A phenylalanine on a strand of the flagellar assembly factor FliW, from Microbacteriaceae, sits among aliphatic side chains and next to an arginine. The binder against this site is a 126-residue nanobody. Structures and effects alike come from computation, not experiment.

Target sequence: MNLTFIAPPPGFDPHTVFDLTTVEGAAGLYTLEDVDGADLRLFLVAPQLFVPDYSPELTTEHFAPLGAADASDVDVFVVASIEDGAPVVNLLAPILVNPSTLSATQVILDEKDWPLRAELIRPAA

Starting nanobody: QVQLVESGGGSVQAGGSLRLSCAASGNIFSIAVMGWFRQAPGKEREGVAALNTDDGSTYYADSVKGRFTVSLDNAKNTVYLQMNSLKPEDTALYYCAASTFDIIVIKGYPELVSYWGQGTQVTVSA

This is the structural model for those sequences.
């Protein structure tokens, strides 16, 4: 999926055009790569699979710039990384994607104390 | 935390076989995926094969499918890479890798690796 960010994501100036690609064999994991180079890559997760209690309140100011009329018209992704050997996700600053317009933005949530770094733990039993 | 120790590298003629081993120790219960990366001189580290330790599902790079097999011995906490029909382009430093991420993450993405081994050299002569 080729996406245009309405502004470069933090740390990716001046790049606004990225490919969002599923990771084969890893449901809910995605790569976000700059279309002009392989050196700019993020990993995103679909939070409903890994953080089922994550329920961000999206406002019109979040989704309208993406051409969405309703929060249900956008998909929510969170940035994932490995920190000290552990997988963590940024719940404070999700990435919103409108799959109908192929536009994206990263927003900072301000209505709850969502953590910037949340550790992913999958129960074994 | 977790320590990974590779063995089994060496020199072999093209068409030959080698078996690499990687023993894991320490806090091994946090490991969700084990596998192998390789790095040839002047190239970036690339994913070779991986195994999910819970369900046994596997991943292979296209360049090694049908020739390499990854497997796990749970009793020894050891992952193996059986390398058959070796080619000179398989010459590289091979690294054991482990991840605590909940999904298969060793698909050529070193950024998602939690722990690395020291590497073991494989040399395939024409």
């Amino acid at each position: 999926m080729n996406l245009t960010f309405i502004a470069p994501p933090p740390g990716f100036d001046p790049h606004t055009v990225f490919d969002l690609t599923t990771v084969e064999g890893a449901a809910g994991l995605y790569t976000l790569e700059d279309v002009d180079g392989a050196d700019l890559r993020l990993f995103l997760v679909a939070p409903q699979l890994f953080v089922p209690d994550y329920s961000p309140e999206l406002t019109t100011e979040h989704f309208a710039p993406l051409g969405a009329a309703d929060a249900s018209d956008v998909d929510v992704f969170v940035v994932a990384s490995i920190e000290d050997g552990a997988p963590v996700v940024n719940l404070l600053a999700p990435i919103l994607v409108n799959p109908s317009t192929l536009s994206a933005t990263q927003v900072i949530l301000d209505e709850k104390d969502w953590p910037l770094r949340a550790e992913l733990i999958r129960p074994a039993a | 935390q977790v320590q990974l120790v590779e063995s089994g590298g060496g020199s072999v003629q093209a068409g030959g076989s080698l078996r690499l081993s990687c023993a894991a120790s320490g806090n091994i219960f946090s490991i969700a995926v084990m596998g192998w990366f390789r790095q040839a001189p002047g190239k970036e580290r690339e994913g070779v094969a991986a195994l999910n330790t819970d369900d046994g599902s596997t991943y292979y790079a296209d360049s090694v499918k049908g020739r390499f097999t990854v497997s796990l011995d749970n009793a020894k906490n050891t992952v193996y890479l059986q390398m058959n029909s070796l080619k000179p382009e398989d010459t590289a430093l091979y690294y054991c890798a482990a991840s605590t991420f909940d999904i298969i993450v060793i698909k050529g993405y070193p950024e998602l690796v939690s722990y690395w081994g020291q590497g073991t050299q494989v040399t395939v002569s024409a």

Numbering is sequential along each chain, with no antibody scheme. That phenylalanine is the target's Phe43, and the starting nanobody covers it with Tyr109, Glu111 and Leu112 of CDR3. Each mutant is compared with the working design, the best so far. Substitutions are in the nanobody's CDR3 unless noted.

Phe101Thr + Asp102Gln + Lys107Leu + Glu111Ile comes with a predicted loss of binding. The original residues pack against the target's Pro87 and Leu120, form salt bridges with its Arg122 and Arg41, and hydrogen-bond to its Glu24 backbone. The mutant has no reliable pose, and losing a ring along with both salt bridges could account for that.

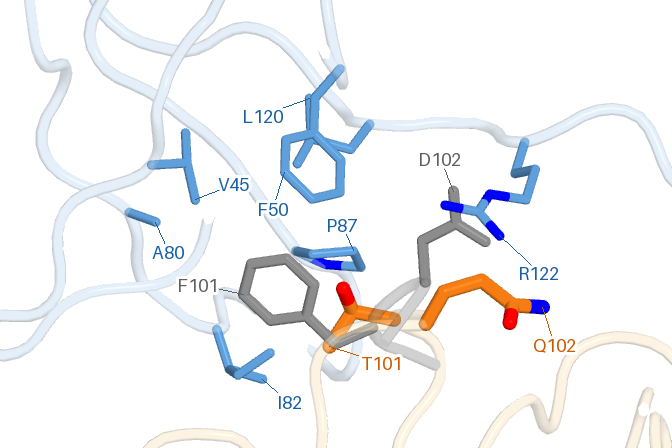
Phe101Thr and Asp102Gln laid onto the earlier pose near the target's Pro87, Leu120 and Arg122, with old side chains gray, new ones orange and target residues blue. In every panel, a dashed line is a polar contact in that particular model; the text goes by what most predictions agree on, which may be fewer bonds.

For Lys107His + Val113Asp, we'd expect weaker binding than the working design's. Lys107 lies against the target's Glu24 loop and Val113 grazes its Ile82, but the mutant cannot be placed with confidence. A carboxylate may be unwelcome beside that isoleucine.

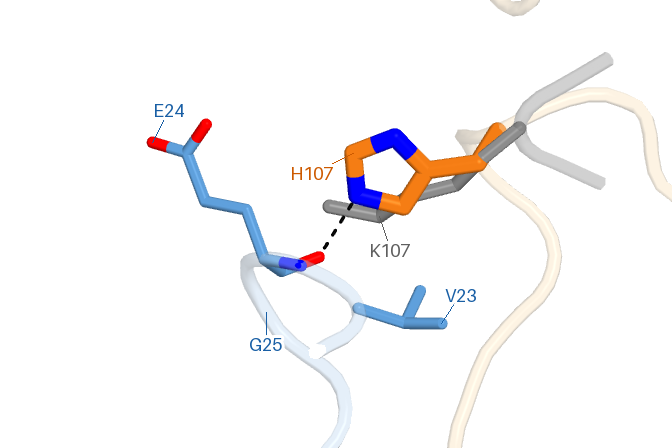
Lys107His with the target's Val23, Glu24 and Gly25.

With Phe101Met + Leu112Phe, the target should find the nanobody a looser partner. Phe101 rests on the target's Pro87 and Leu120, and Leu112 on its Phe43. Both replacements are hydrophobic, yet the pose becomes uncertain, which suggests that shape matters too.

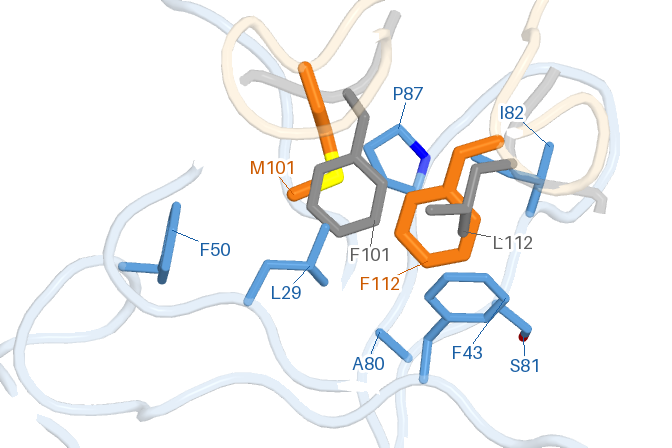
Phe101Met and Leu112Phe with the target's Leu29, Phe43, Phe50 and Pro87.

Thr100Ser + Phe101Trp + Lys107Leu + Glu111Asp probably impairs binding. No dependable pose emerges to show what becomes of Thr100's hydrogen bond to the target's Gly85 backbone or Glu111's salt bridge with its Arg41. The shorter aspartate may not reach the arginine, though any of the four could be responsible.

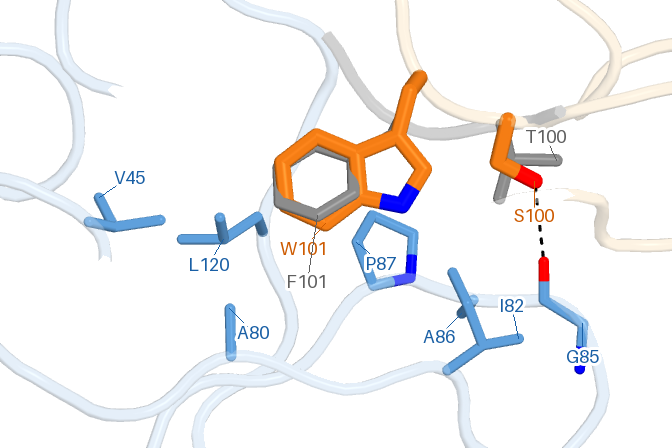
Thr100Ser and Phe101Trp with the target's Gly85, Pro87 and Leu120.

Given Phe101Trp + Tyr115Phe, the mutant is expected to surpass the working design. Tryptophan keeps the contacts with the target's Pro87 and Leu120 and extends to Leu29, Val45 and Ala80, a nonpolar strand surface that suits a broad ring. Phe115 settles against the target's Gly85, which tyrosine only brushed. The indole is the likelier contributor, but neither substitution is tested alone. Both enter the working design.

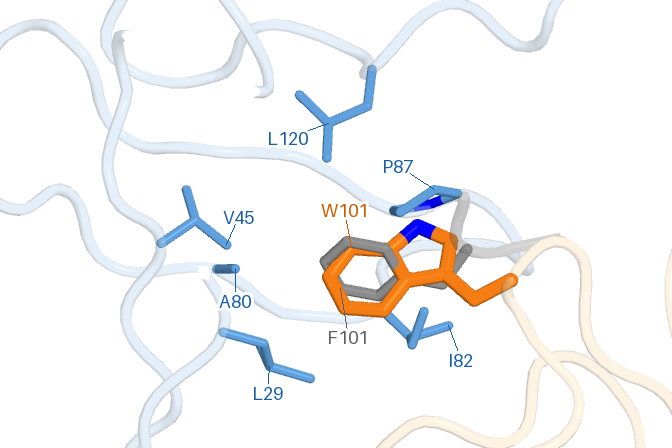
Phe101Trp with the target's Leu29, Val45, Ala80, Pro87 and Leu120.

For Ala32Gly + Ile104His + Leu112Tyr + Ser114Lys, the predicted effect on binding is strongly unfavorable. Ala32, in CDR1, touches the target's Arg122, and Ile104 skims its loop around Glu24. Leu112 packs on the target's Phe43 and Ile82, while Ser114 hydrogen-bonds to its Gly85 backbone. The mutant has no credible pose, perhaps because larger residues crowd those last two positions.

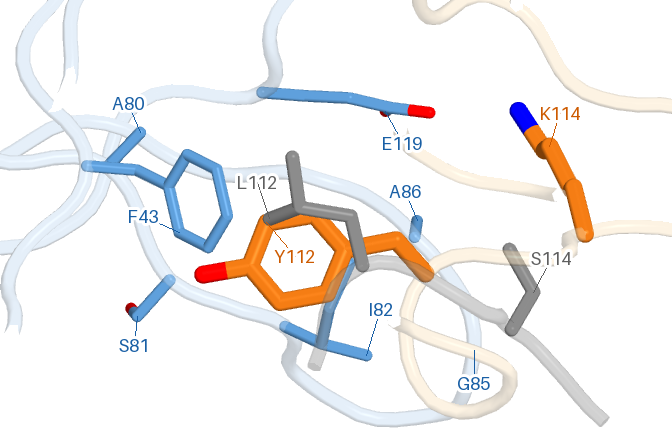
Leu112Tyr and Ser114Lys with the target's Phe43, Ile82 and Gly85.

Gly108Arg + Glu111Asp + Leu112Phe + Ser114Lys brings a large predicted loss. Gly108 hardly meets the target's Arg41, whereas the other three original residues engage its Arg41, Phe43 and Gly85 directly. With so much disturbed and no trustworthy pose, the cause cannot be assigned.

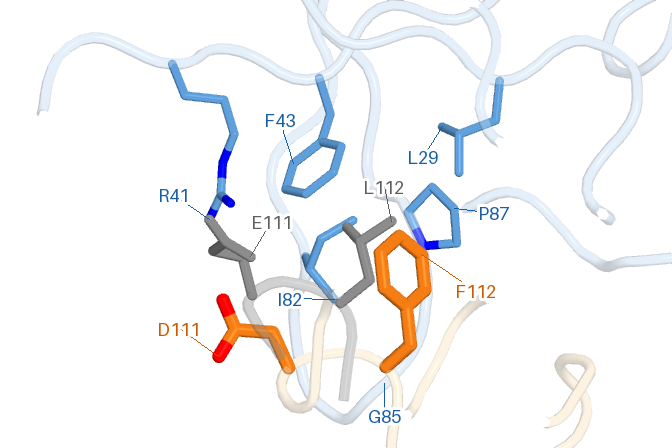
Glu111Asp and Leu112Phe with the target's Arg41, Phe43 and Ile82.

For Trp101Ile + Ser114Trp, we'd expect much weaker binding. Isoleucine is probably too small to span the target from Leu29 to Leu120 as the indole does, and tryptophan puts bulk where serine meets its Gly85. The pose is left unresolved.

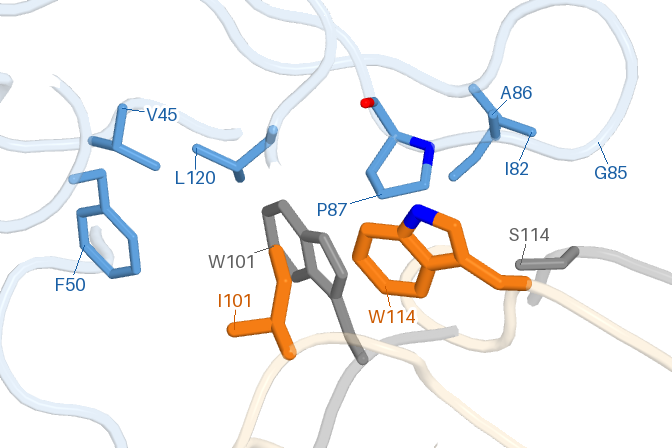
Trp101Ile and Ser114Trp with the target's Val45, Gly85, Pro87 and Leu120.

With Phe29Asp + Ala32Lys + Val33Ile + Ser99Met, the target should find the nanobody a tighter partner. The first three are in CDR1, where Phe29 grazes the target's Arg122 and Ala32 packs against it. None of the four new residues touches the target consistently, so contacts do not explain the gain. All four are carried forward.

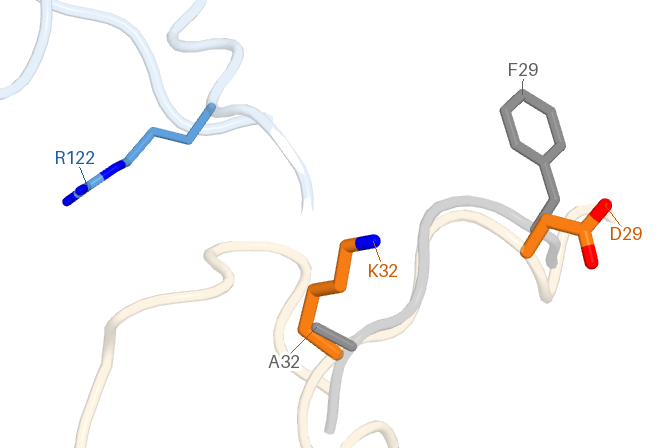
Phe29Asp and Ala32Lys with the target's Arg122.

Lys32Asn + Thr100Ser + Ile103Pro + Phe115Tyr probably impairs binding. Ser100 and Tyr115 keep their predecessors' contacts with the target's Gly85, Pro103 still meets its Phe50, and Asn32 in CDR1 just reaches its Arg122. The nanobody's Trp101, however, trades the target's helical Phe50 for Ile82, possibly because proline reshapes CDR3. A salt bridge gained between the nanobody's Asp102 and the target's Arg122 does not compensate.

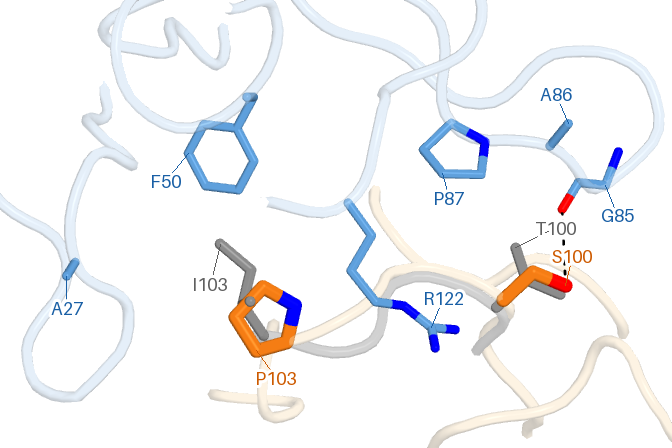
Thr100Ser and Ile103Pro with the target's Phe50, Gly85 and Arg122.

Given Ile103Leu + Ser114Arg, the mutant is expected to fall far short of the working design. Ile103 packs on the target's Phe50 and Ser114 on its Gly85, and no convincing pose survives their replacement. The long, charged arginine is the more drastic change, although leucine's different branching may also matter.

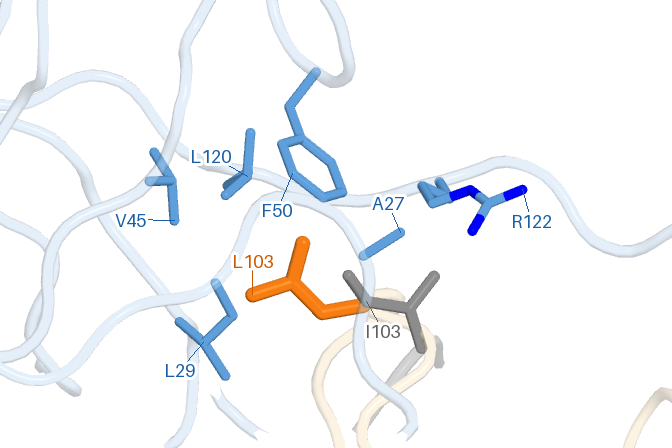
Ile103Leu with the target's Leu29, Val45 and Phe50.

For Val105Trp + Ser114Gln, the computed call is unfavorable. Trp105 gives up valine's contact with the target's Gly25. Gln114 keeps the hydrogen bond to the target's Gly85 and adds packing on Ile82 and Pro87, while the nanobody's Ile103 and Ile106 pick up the target's Leu29 and Glu24. But the nanobody's Thr100 loses its hydrogen bond, and Trp101 leaves the target's Val45 and Phe50. The new contacts seem to displace more valuable ones.

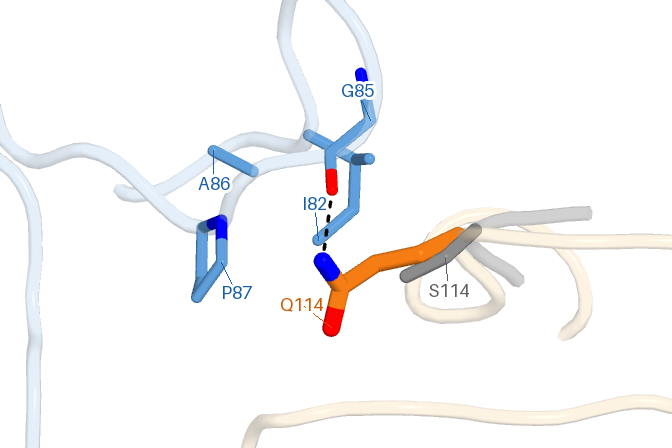
Ser114Gln with the target's Ile82, Gly85, Ala86 and Pro87.

Tyr109Glu + Phe115Asn carries a large predicted loss. Tyr109 lies across the target's Val23, Thr31, Arg41 and Phe43, and Phe115 covers its Gly85. The mutant has no reliable pose. Glutamate could in principle pair with the arginine, but it is unlikely to replace a ring's packing.

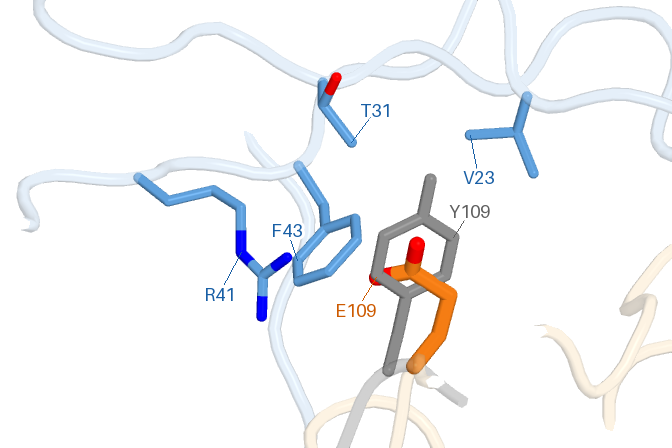
Tyr109Glu with the target's Val23, Thr31, Arg41 and Phe43.

For Leu112Val + Val113Tyr, we'd expect far weaker binding. Valine may be too short to follow leucine to the target's Phe43, and tyrosine adds bulk where Val113 only skims its Ile82. Without a confident placement, both remain conjectures.

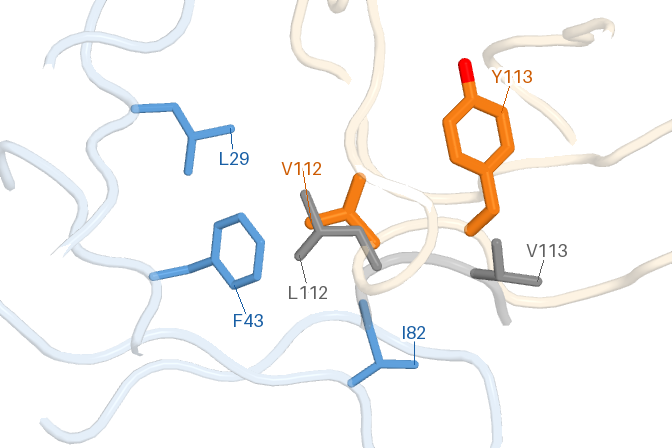
Leu112Val and Val113Tyr with the target's Leu29, Phe43 and Ile82.

With Ser114Glu + Phe115Ile, the target should find the nanobody a much looser partner. Both original residues sit against the target's Gly85, and the mutant finds no dependable pose. An exposed glycine backbone plausibly suits a small hydroxyl and a flat ring better than a carboxylate and a branched chain.

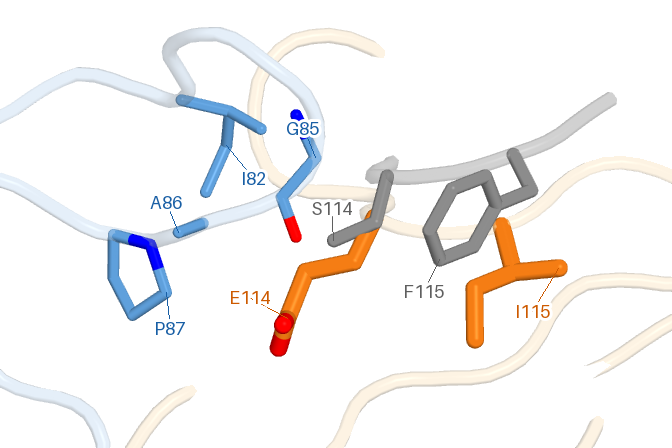
Ser114Glu and Phe115Ile with the target's Ile82, Gly85 and Pro87.

Leu112Trp + Phe115Gln probably weakens binding. Trp112 keeps the target's Phe43 and spreads onto Ala80, Ser81, Ile82 and Pro87, and the nanobody's Asp102 gains a salt bridge with the target's Arg122. However, Gln115 lets go of the target's Gly85, and the nanobody's Trp101 loses the target's Val45 and Ala80. The two indoles appear to compete for one surface.

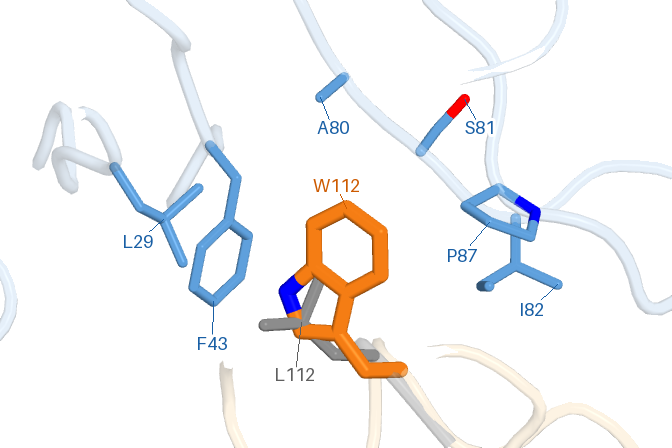
Leu112Trp with the target's Phe43, Ala80, Ile82 and Pro87.

Given Lys107Ser + Gly108Arg, the mutant is expected to surpass the working design by a wide margin. Lys107's salt bridge with the target's Glu24 disappears, and neither new residue makes a lasting contact, so the interface offers no direct explanation. A change in CDR3's preferred shape is one possibility. Gly108Arg also appears in an earlier mutant that fares badly, so its value may depend on its neighbors. Both substitutions are kept.

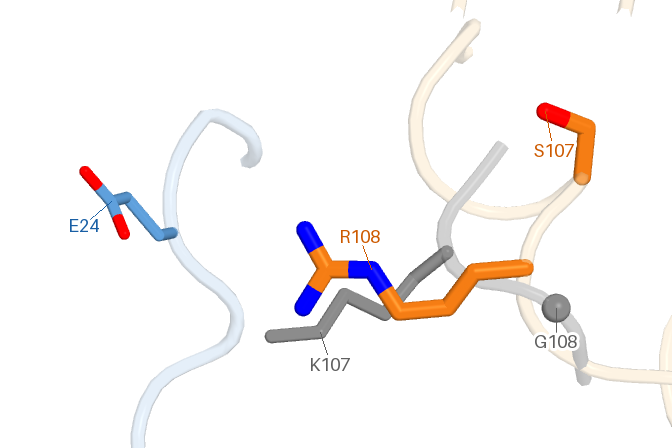
Lys107Ser and Gly108Arg with the target's Glu24, the old binder laid onto the new pose.

The best design overall is Phe29Asp + Ala32Lys + Val33Ile + Ser99Met + Phe101Trp + Lys107Ser + Gly108Arg + Tyr115Phe. It has a confidently modelled interface and is predicted to bind far better than the starting nanobody.

Final nanobody: QVQLVESGGGSVQAGGSLRLSCAASGNIDSIKIMGWFRQAPGKEREGVAALNTDDGSTYYADSVKGRFTVSLDNAKNTVYLQMNSLKPEDTALYYCAAMTWDIIVISRYPELVSFWGQGTQVTVSA

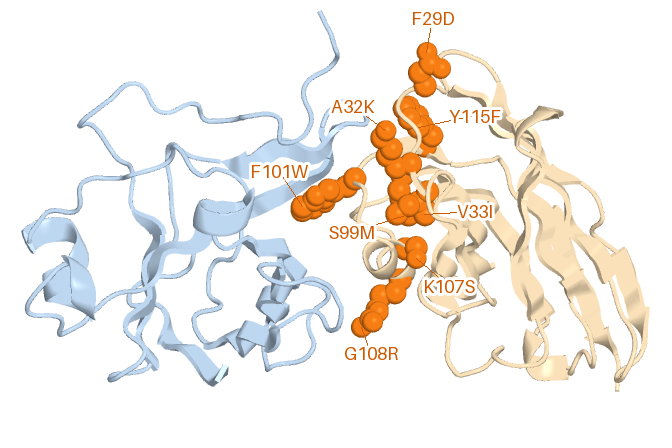
The final complex, with the target pale blue, the nanobody pale orange and side chains that differ from the start as orange spheres.

The predictions favor a CDR3 that covers FliW's nonpolar surface with well-matched shapes. Position 101 suits tryptophan, which spans the target's Leu29, Val45, Phe50, Ala80, Pro87 and Leu120, with the nanobody's Ile103 and Val105 extending the cover to the target's Ala26 loop. Around the target's Phe43 and Arg41, the preferred arrangement is a ring at nanobody position 109, a full-length glutamate at 111 and leucine at 112. The target's Gly85 is best met by hydrogen bonds from Thr100 and a small Ser114, with phenylalanine at 115.

The predictions disfavor mutants that enlarge 114, resize 112, remove the ring at 101, 109 or 115, or pull Trp101 off its patch, though each of these is seen only alongside other substitutions. Salt bridges to the target's Glu24 and Arg122 look dispensable. Positions with no steady contact also deserve attention, since the favored residues in CDR1 and at 99, 107 and 108 are all of that kind.